Client: The target is an archaeal haemin-degrading HemS/ChuX domain-containing protein.

Target sequence: MLFDLLSDIVKIDDVLLIIKNNVAVSETRSNSLSIRQKEKWITIGDNDGPSHMHINSELITHAEFVEEQKPDLISFSIRFYDQNQERVIGAFFTKMYDLNNHLVVGRKKIYDDLNQKYGSKIKF

Starting minibinder: GRPLTVEDLEEEPLDPFELVLRILRAAGPGAIERLLRVYRRRGLDAAVRFFERAVRRRGFAEVVARYSDRAIREGVAEVIRKLQ

The predicted pose of the binder on its target:
């Protein structure tokens, strides 16, 4: 369920929600954001707040949990795709490492619990 | 492993503190210690210039250009505050 997954993500602090196209990247931190749905539109953030986004739920066809090894760390994300297989929204977990560059066990568990709840590849 | 790239930093969106920390670590062993020494001797402006030189030497200028001067200054200050 797309709304349930996005709702769970938005409740987690320090996740960066990324919307990207050919000319711009918008990065929104999950902290203190509301989420609701009316008809096809999922809205993250208050309409009268400093920013908000409207997501057309009918145009997101699938999502996947991605762990990507980088030279210095593992990147933990949940990526959302449209019918053209284009990544339209990314949810990137920050604060996954402490000051000694060790994985923060509590935050990894949050990511793993979501992965277990929804599976690694989700069709909507 | 392989060296950190511009693409790696662009794909992993970061707040300024995390960006500064990762770039300093990529600059080599002792880079953070040298930053802290520069700060203690010559202050925050000098530490920011030290960081900017490391950015240029590593080829990360285009990534850092996505951040305002204020954000980079705050990121450098936070690294100093947390690691000194």
């Amino acid at each position: 369920m797309l709304f349930d997954l996005l709702s769970d993500i938005v409740k987690i602090d320090d996740v960066l929600l990324i919307i990207k196209n050919n000319v711009a990247v918008s990065e929104t931190r999950s902290n203190s954001l509301s989420i609701r749905q009316k008809e096809k539109w999922i809205t993250i953030g208050d309409n009268d707040g400093p920013s908000h986004m409207h997501i057309n739920s009918e145009l997101i066809t699938h999502a996947e949990f991605v762990e990507e090894q980088k030279p210095d760390l593992i990147s933990f994300s949940i990526r959302f795709y449209d019918q053209n297989q284009e990544r339209v929204i990314g949810a990137f977990f920050t604060k996954m490492y402490d000051l000694n560059n060790h994985l923060v066990v509590g935050r990894k568990k949050i990511y793993d619990d979501l992965n277990q709840k929804y599976g690694s590849k989700i069709k909507f | 492993g392989r060296p950190l790239t511009v693409e790696d930093l662009e794909e992993e969106p970061l707040d300024p503190f995390e960006l500064v920390l990762r770039i300093l670590r990529a600059a080599g062993p002792g880079a953070i210690e040298r930053l802290l020494r520069v700060y203690r001797r010559r202050g925050l402006d000098a530490a920011v210039r030290f960081f900017e030189r490391a950015v240029r030497r590593r080829g990360f200028a285009e990534v850092v250009a996505r951040y305002s001067d204020r954000a980079i200054r705050e990121g450098v200050a936070e690294v100093i505050r947390k690691l000194q």

Consultant: All structures and outcomes here are computed, not measured.

Client: The first step is E18D. The binder's Glu18, in helix 2, rests against target Thr94 and hydrogen-bonds to the backbone of target Lys95. Does the edit do anything to binding?

Consultant: Yes, it strengthens predicted binding and gives us the current lead. Asp18 keeps the hydrogen bond but leaves Thr94, while binder Asp15 settles against Thr94 and Lys95. The shorter side chain may make room for it, apparently outweighing binder Asp8's lost salt bridge to target Lys70.

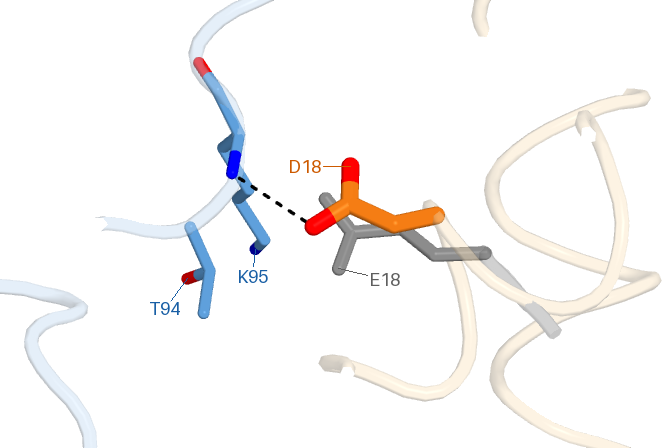
E18D beside target Thr94 and Lys95, with the old side chain gray, the new one orange and target residues blue. The close-ups each come from a single predicted structure, whose polar contacts are dashed; some don't hold up in repeat predictions, and the text doesn't count them.

Client: Next is L4Q+R25K. Binder Leu4 grazes target Asp72, and binder Arg25 hydrogen-bonds to the target's Asn101 and its backbone at Asp98 and Leu99. Is this at least as good as the current lead?

Consultant: No, it is predicted to fall far short. No reliable bound arrangement emerges. Lysine probably cannot reproduce arginine's spread of hydrogen bonds, though either edit could be responsible.

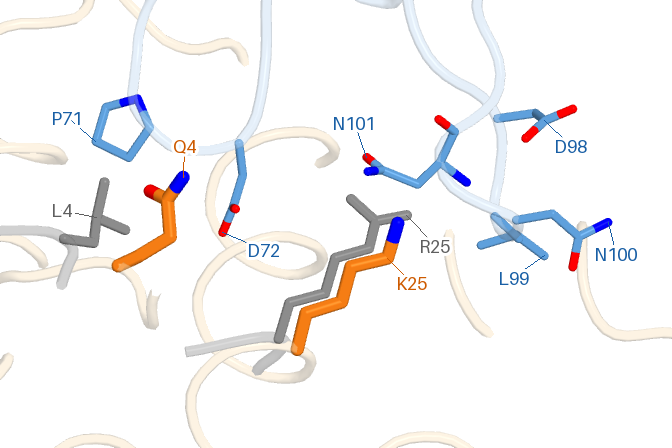
L4Q+R25K with target Pro71, Asp72, Asp98, Leu99 and Asn101.

Client: Does A31M+Y67F make a better binder? Neither Ala31 in its helix 3 nor Tyr67 in one of its loops has a lasting target contact.

Consultant: Yes, the predictions say so, and both edits carry forward. The new residues also stay off the target, but binder Leu4 now meets target Asp72 and binder Pro13 meets target Glu27. The benefit may be indirect.

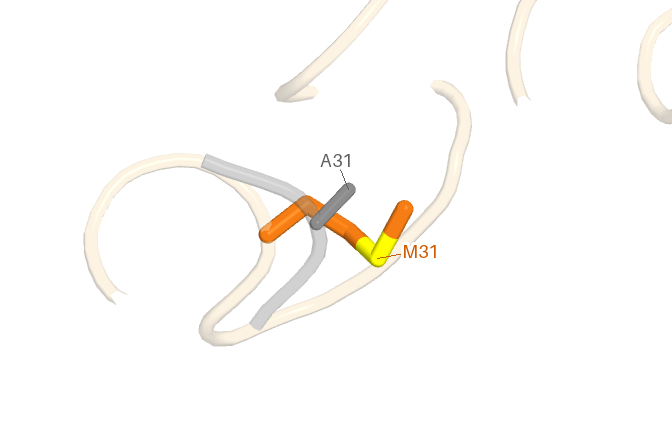
A31M, with no target residue near enough to draw.

Client: In the binder's loops, Arg2 lies against target Pro71, and Asp15 forms a salt bridge with target Arg29 while touching Thr94 and Lys95. Is R2Y+D15I worth synthesizing for tighter binding?

Consultant: No, it is expected to bind far worse, and its placement is uncertain. Isoleucine removes an acid near the target's Asp14, but losing the Arg29 pairing plausibly costs much more.

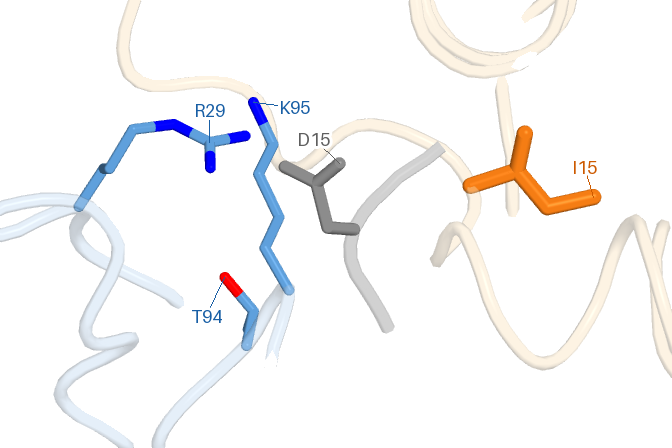
D15I laid onto the earlier design's pose, with target Arg29, Thr94 and Lys95.

Client: How does L14R+R22D+L83I affect recognition? Binder Leu14 brushes target Leu16, binder Arg22 pairs with target Asp72 and touches Leu73, and binder Leu83 contacts target Leu99.

Consultant: Predicted recognition suffers. Arg14 gains a salt bridge to Asp72 and Ile83 retains Leu99, but Asp22 now puts a negative charge beside Asp72. That reversal is a likely cause, though it isn't isolated.

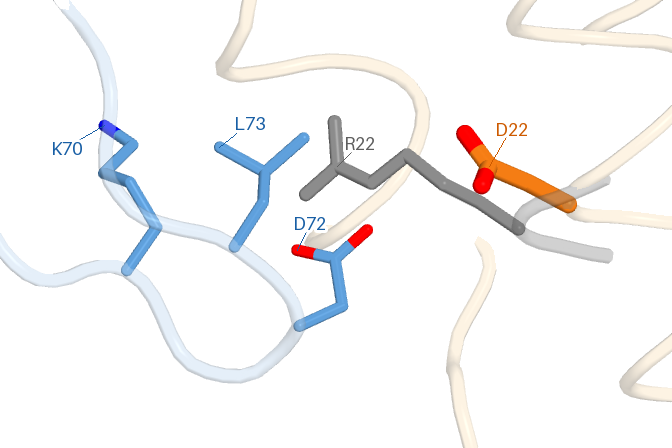
R22D with target Lys70, Asp72 and Leu73.

Client: True or false: L83A, trimming the binder's helix 6 leucine that leans on target Leu99, changes binding very little.

Consultant: False; modelled binding improves, and this becomes the current lead. Ala83 hardly reaches Leu99, and binder Arg25 loses its hydrogen bond to target Asp98. Bulk seems unnecessary here, but the contacts don't explain the gain.

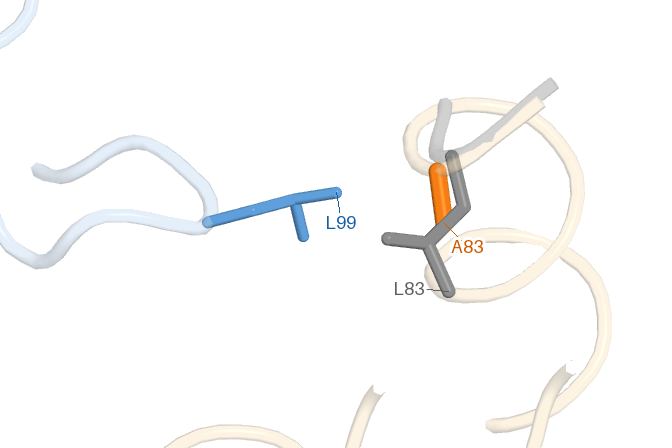
L83A beside target Leu99.

Client: Binder Glu11, in helix 1, pairs with target Lys70 near target Glu68, and binder Lys82 touches target Leu99. Does E11D+K82R do anything at all?

Consultant: Not really; it is predicted to be neutral, so the current lead stays. Both replacements keep their charge and those contacts. Arg82 approaches target Lys95, which loses its salt bridge to binder Glu78, while binder Arg25 regains its bond to target Asp98. These shifts may cancel.

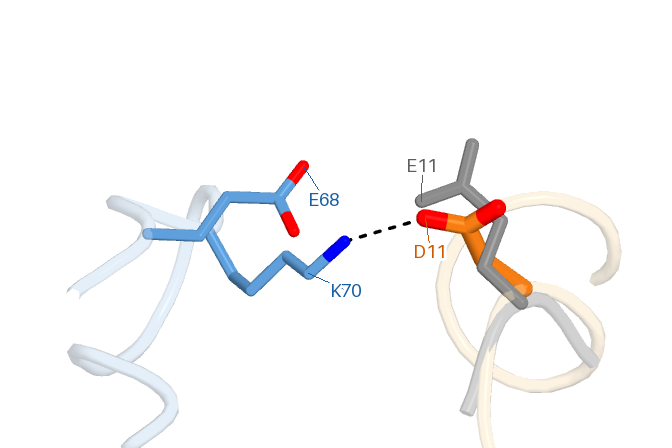
E11D with target Glu68 and Lys70.

Client: The binder's loop residue Pro13 nestles against the target's strands at Leu16, Ile18, Glu27 and Phe92. I need to match the current lead. Does P13K clear that bar?

Consultant: No, its computed binding falls short. Lys13 keeps only Ile18 and Phe92 from that patch and sits near target Lys20 and Arg87. Reduced packing and charge repulsion probably both contribute.

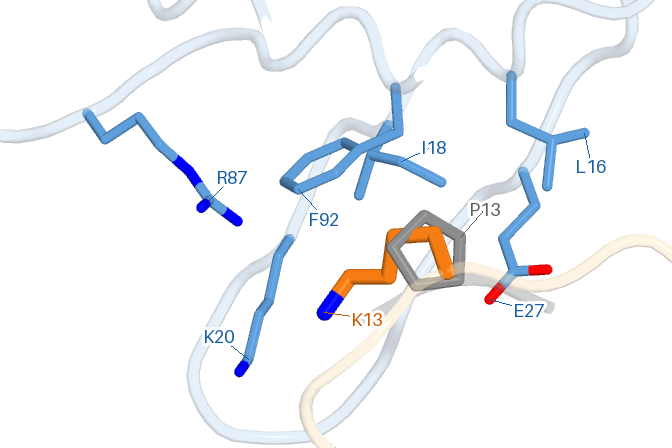
P13K with target Leu16, Ile18, Lys20, Glu27, Arg87 and Phe92.

Client: Does R2Y alone, replacing the arginine that lies on target Pro71, make a better binder?

Consultant: No, a worse one by prediction. Tyr2 still contacts Pro71, but binder Leu4 loses target Asp72, so the loop may shift. The setback is smaller than with R2Y+D15I, suggesting that D15I did harm of its own.

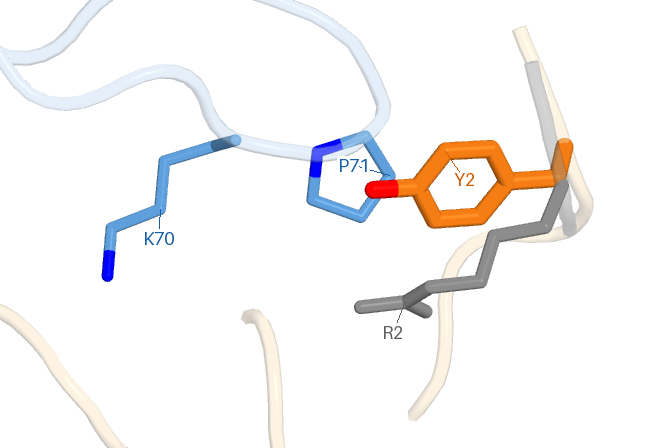
R2Y with target Lys70 and Pro71.

Client: In binder helix 6, Val79 just reaches target Leu99 and Arg81 has no regular partner on the target. Is V79I+R81A worth making for tighter binding?

Consultant: Probably not; predicted binding looks unchanged, and neither edit is kept. The larger Ile79 sits more fully against Leu99, while binder Asp15 loses its packing with target Lys95. The extra hydrophobic contact brings no evident net gain.

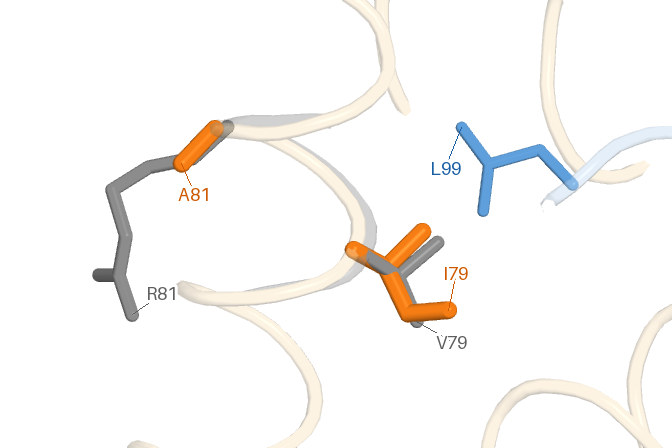
V79I+R81A with target Leu99.

Client: Help me understand how R2V+P13I affects recognition. Binder Arg2 touches target Pro71, and binder Pro13 covers that patch on the strands.

Consultant: Recognition is expected to suffer. Val2 only skims Pro71, and Ile13 keeps the hydrophobic contacts but loses target Glu27. Binder Glu11 also loses target Lys70, and binder Glu12 loses target Ser75 and Phe92. Either edit might loosen this stretch.

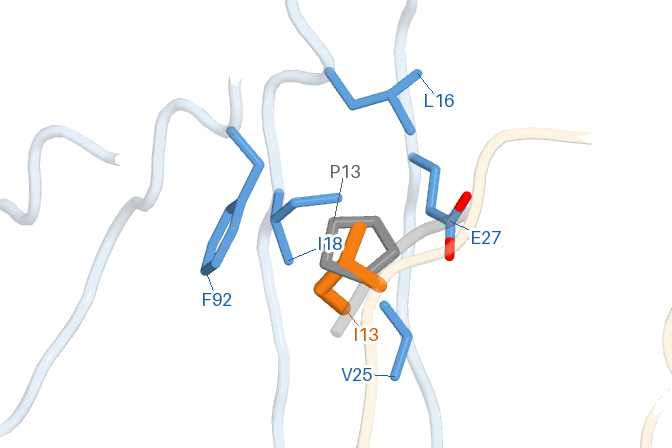
P13I with target Leu16, Ile18, Val25, Glu27 and Phe92.

Client: True or false: P13H, at the same proline on the same patch, changes binding very little.

Consultant: True, as modelled, so proline stays. His13 touches target Ile18, Glu27 and Phe92 and hydrogen-bonds to Glu27. That bond may compensate for losing target Leu16 and for the same losses at binder Glu11 and Glu12 as in the previous step.

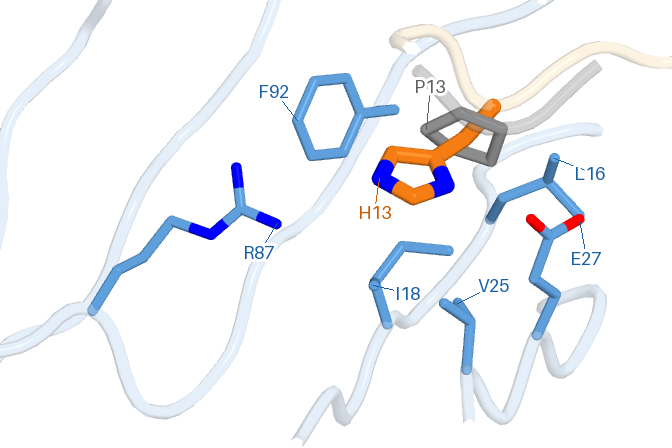
P13H with target Leu16, Ile18, Glu27 and Phe92 among its neighbours.

Client: Binder Leu14 lightly contacts target Leu16 and Glu27, binder Asp18 hydrogen-bonds to the backbone of target Lys95, and binder Arg22 pairs with target Asp72 while resting on Leu73. Does L14Y+D18N+R22N do anything to binding?

Consultant: Yes, it greatly weakens predicted binding, leaving no trustworthy placement from which to read new contacts. Uncharged Asn22 cannot form the salt bridge to Asp72, which is one plausible cause, but any of the three edits could contribute.

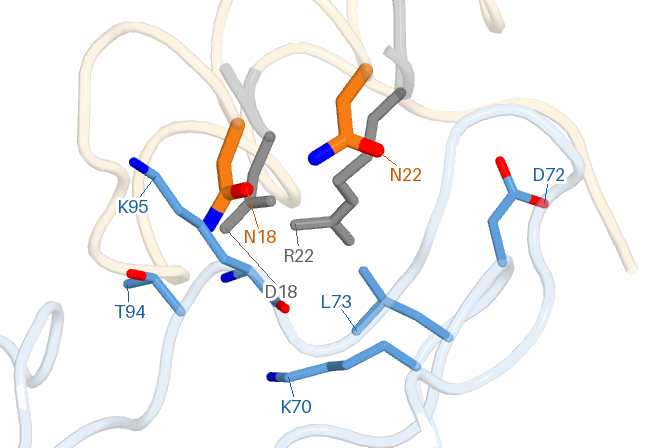
D18N+R22N with target Lys70, Asp72, Leu73, Thr94 and Lys95.

Client: E11Y removes the binder acid that pairs with target Lys70 near target Glu68. Is it at least as good as the current lead?

Consultant: Yes, it is predicted to match it, though the edit isn't kept. Tyr11 only grazes target Lys20, and binder Glu12 and Pro13 shed some contacts. Relief from Glu68's repulsion may offset the lost salt bridge.

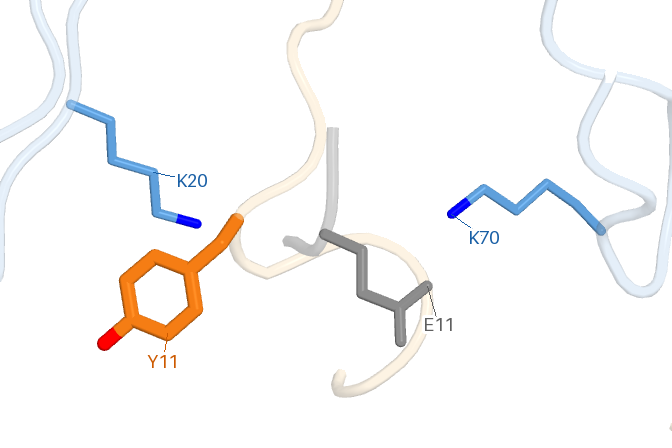
E11Y with target Lys20 and Lys70.

Client: E11D+V38A+L44E shortens that acid by target Lys70 and changes binder Val38 and Leu44, in helices 3 and 4, which lack stable target contacts. Does it make a better binder?

Consultant: Yes, by prediction it does, and all three edits carry forward. Asp11 keeps the same charged neighbours, while Ala38 and Glu44 stay off the target. The contacts don't account for the gain, and no single edit can claim it.

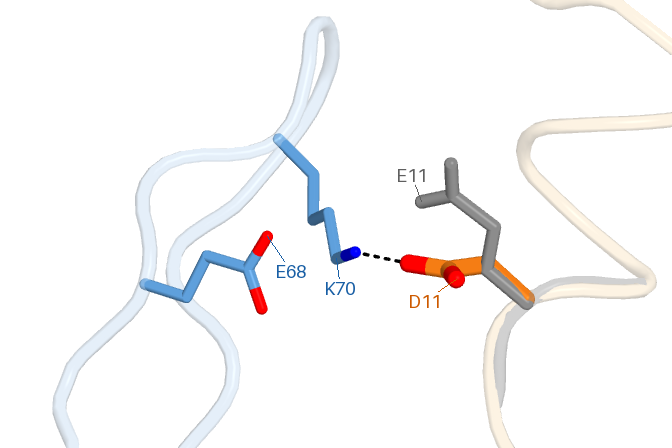
E11D beside target Glu68 and Lys70.

Client: Is R58A worth synthesizing for tighter binding? Binder Arg58, in helix 4, makes no consistent target contact.

Consultant: Probably not; predicted binding looks unchanged, and the edit is dropped. Ala58 is likewise off the interface, which may explain the result, although binder Glu12 loses its packing against target Lys70.

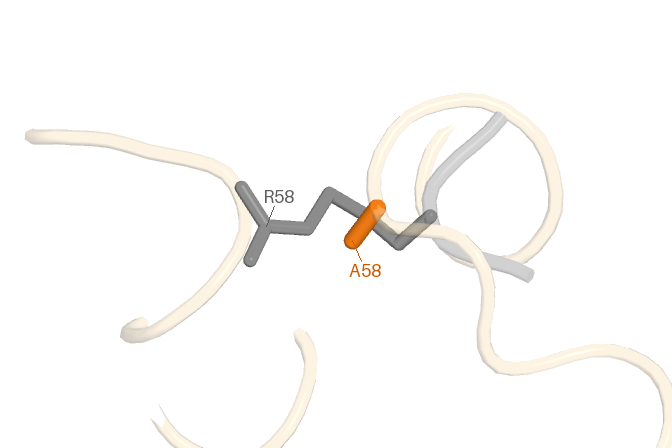
R58A, with no target residue close enough to show.

Client: What does V55A+V79I+K82R do to recognition? Binder Val55 is off the interface, while binder Val79 brushes target Leu99 and binder Lys82 rests on it.

Consultant: Computed recognition looks essentially the same, so the current lead stands. Ala55 makes no lasting contact, Ile79 and Arg82 both lie against Leu99, and binder Glu78 loses its salt bridge to target Lys95. Neither the added packing nor that loss seems to matter much.

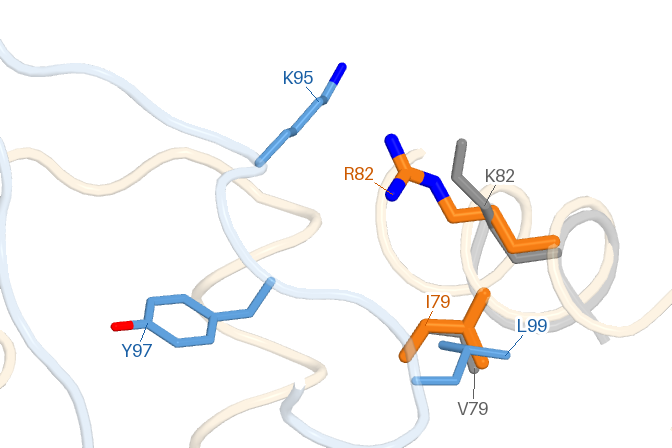
V79I+K82R with target Lys95, Tyr97 and Leu99.

Client: Binder Leu14 skims target Leu16 and Glu27, binder Asp15 engages target Arg29, Thr94 and Lys95, and binder Ala83 grazes target Leu99. True or false: L14R+D15A+A83W changes binding very little.

Consultant: False; predicted binding deteriorates greatly. Arg14 only brushes target Leu16 and Leu73, Ala15 retains just Thr94, and Trp83 presses on Leu99. Losing the Arg29 salt bridge and restoring bulk at binder position 83 are both plausible causes, given the earlier steps.

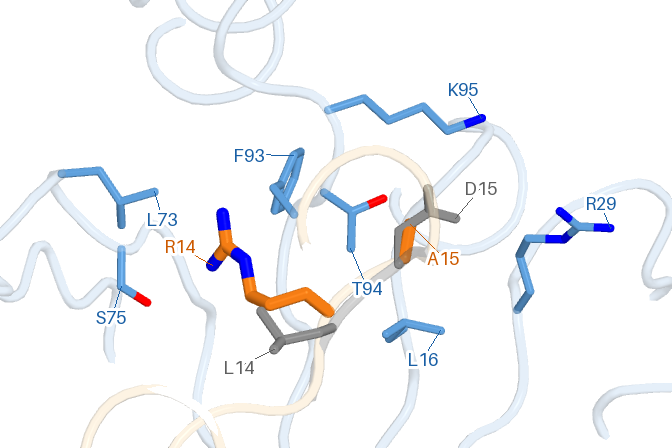
L14R+D15A with target residues including Leu16, Arg29, Leu73, Thr94 and Lys95.

Client: Does K82R alone, at the binder lysine resting on target Leu99, do anything to binding?

Consultant: Not really; it is neutral in the predictions, so lysine stays. Arg82 keeps Leu99 but nears target Lys95, whose salt bridge to binder Glu78 again disappears. That bridge seems to contribute little.

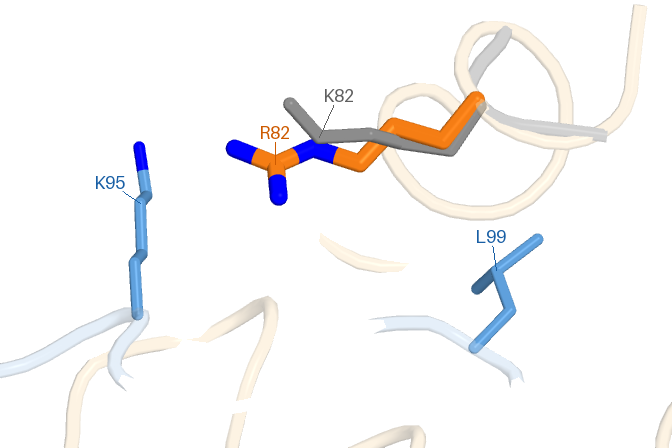
K82R with target Lys95 and Leu99.

Client: Which design comes out best?

Consultant: The one carrying E11D+E18D+A31M+V38A+L44E+Y67F+L83A. It is predicted to bind far better than the start, with a confidently modelled interface.

Final sequence: GRPLTVEDLEDEPLDPFDLVLRILRAAGPGMIERLLRAYRRRGEDAAVRFFERAVRRRGFAEVVARFSDRAIREGVAEVIRKAQ

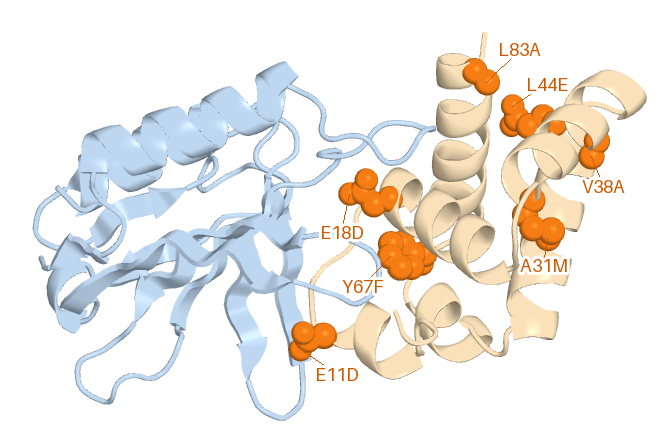
The final complex, with the target pale blue, the binder pale orange and side chains that differ from the start as orange spheres.

Client: What does this target want from a binder?

Consultant: The predictions favor an acid at binder position 15 facing target Arg29, arginine at 22 facing target Asp72, and arginine at 25 hydrogen-bonding to the target loop around Leu99, although that evidence comes from combined edits. Single edits favor aspartate over glutamate at binder position 18, arginine over tyrosine at 2, and alanine over leucine at 83. At binder position 13, proline or histidine suits the patch around target Ile18 and Phe92.

Binder positions 11, 79 and 82 tolerate the replacements tried. The predictions argue against lysine at 13, an acid at 22, removing the acid at 15, and bulk at 83.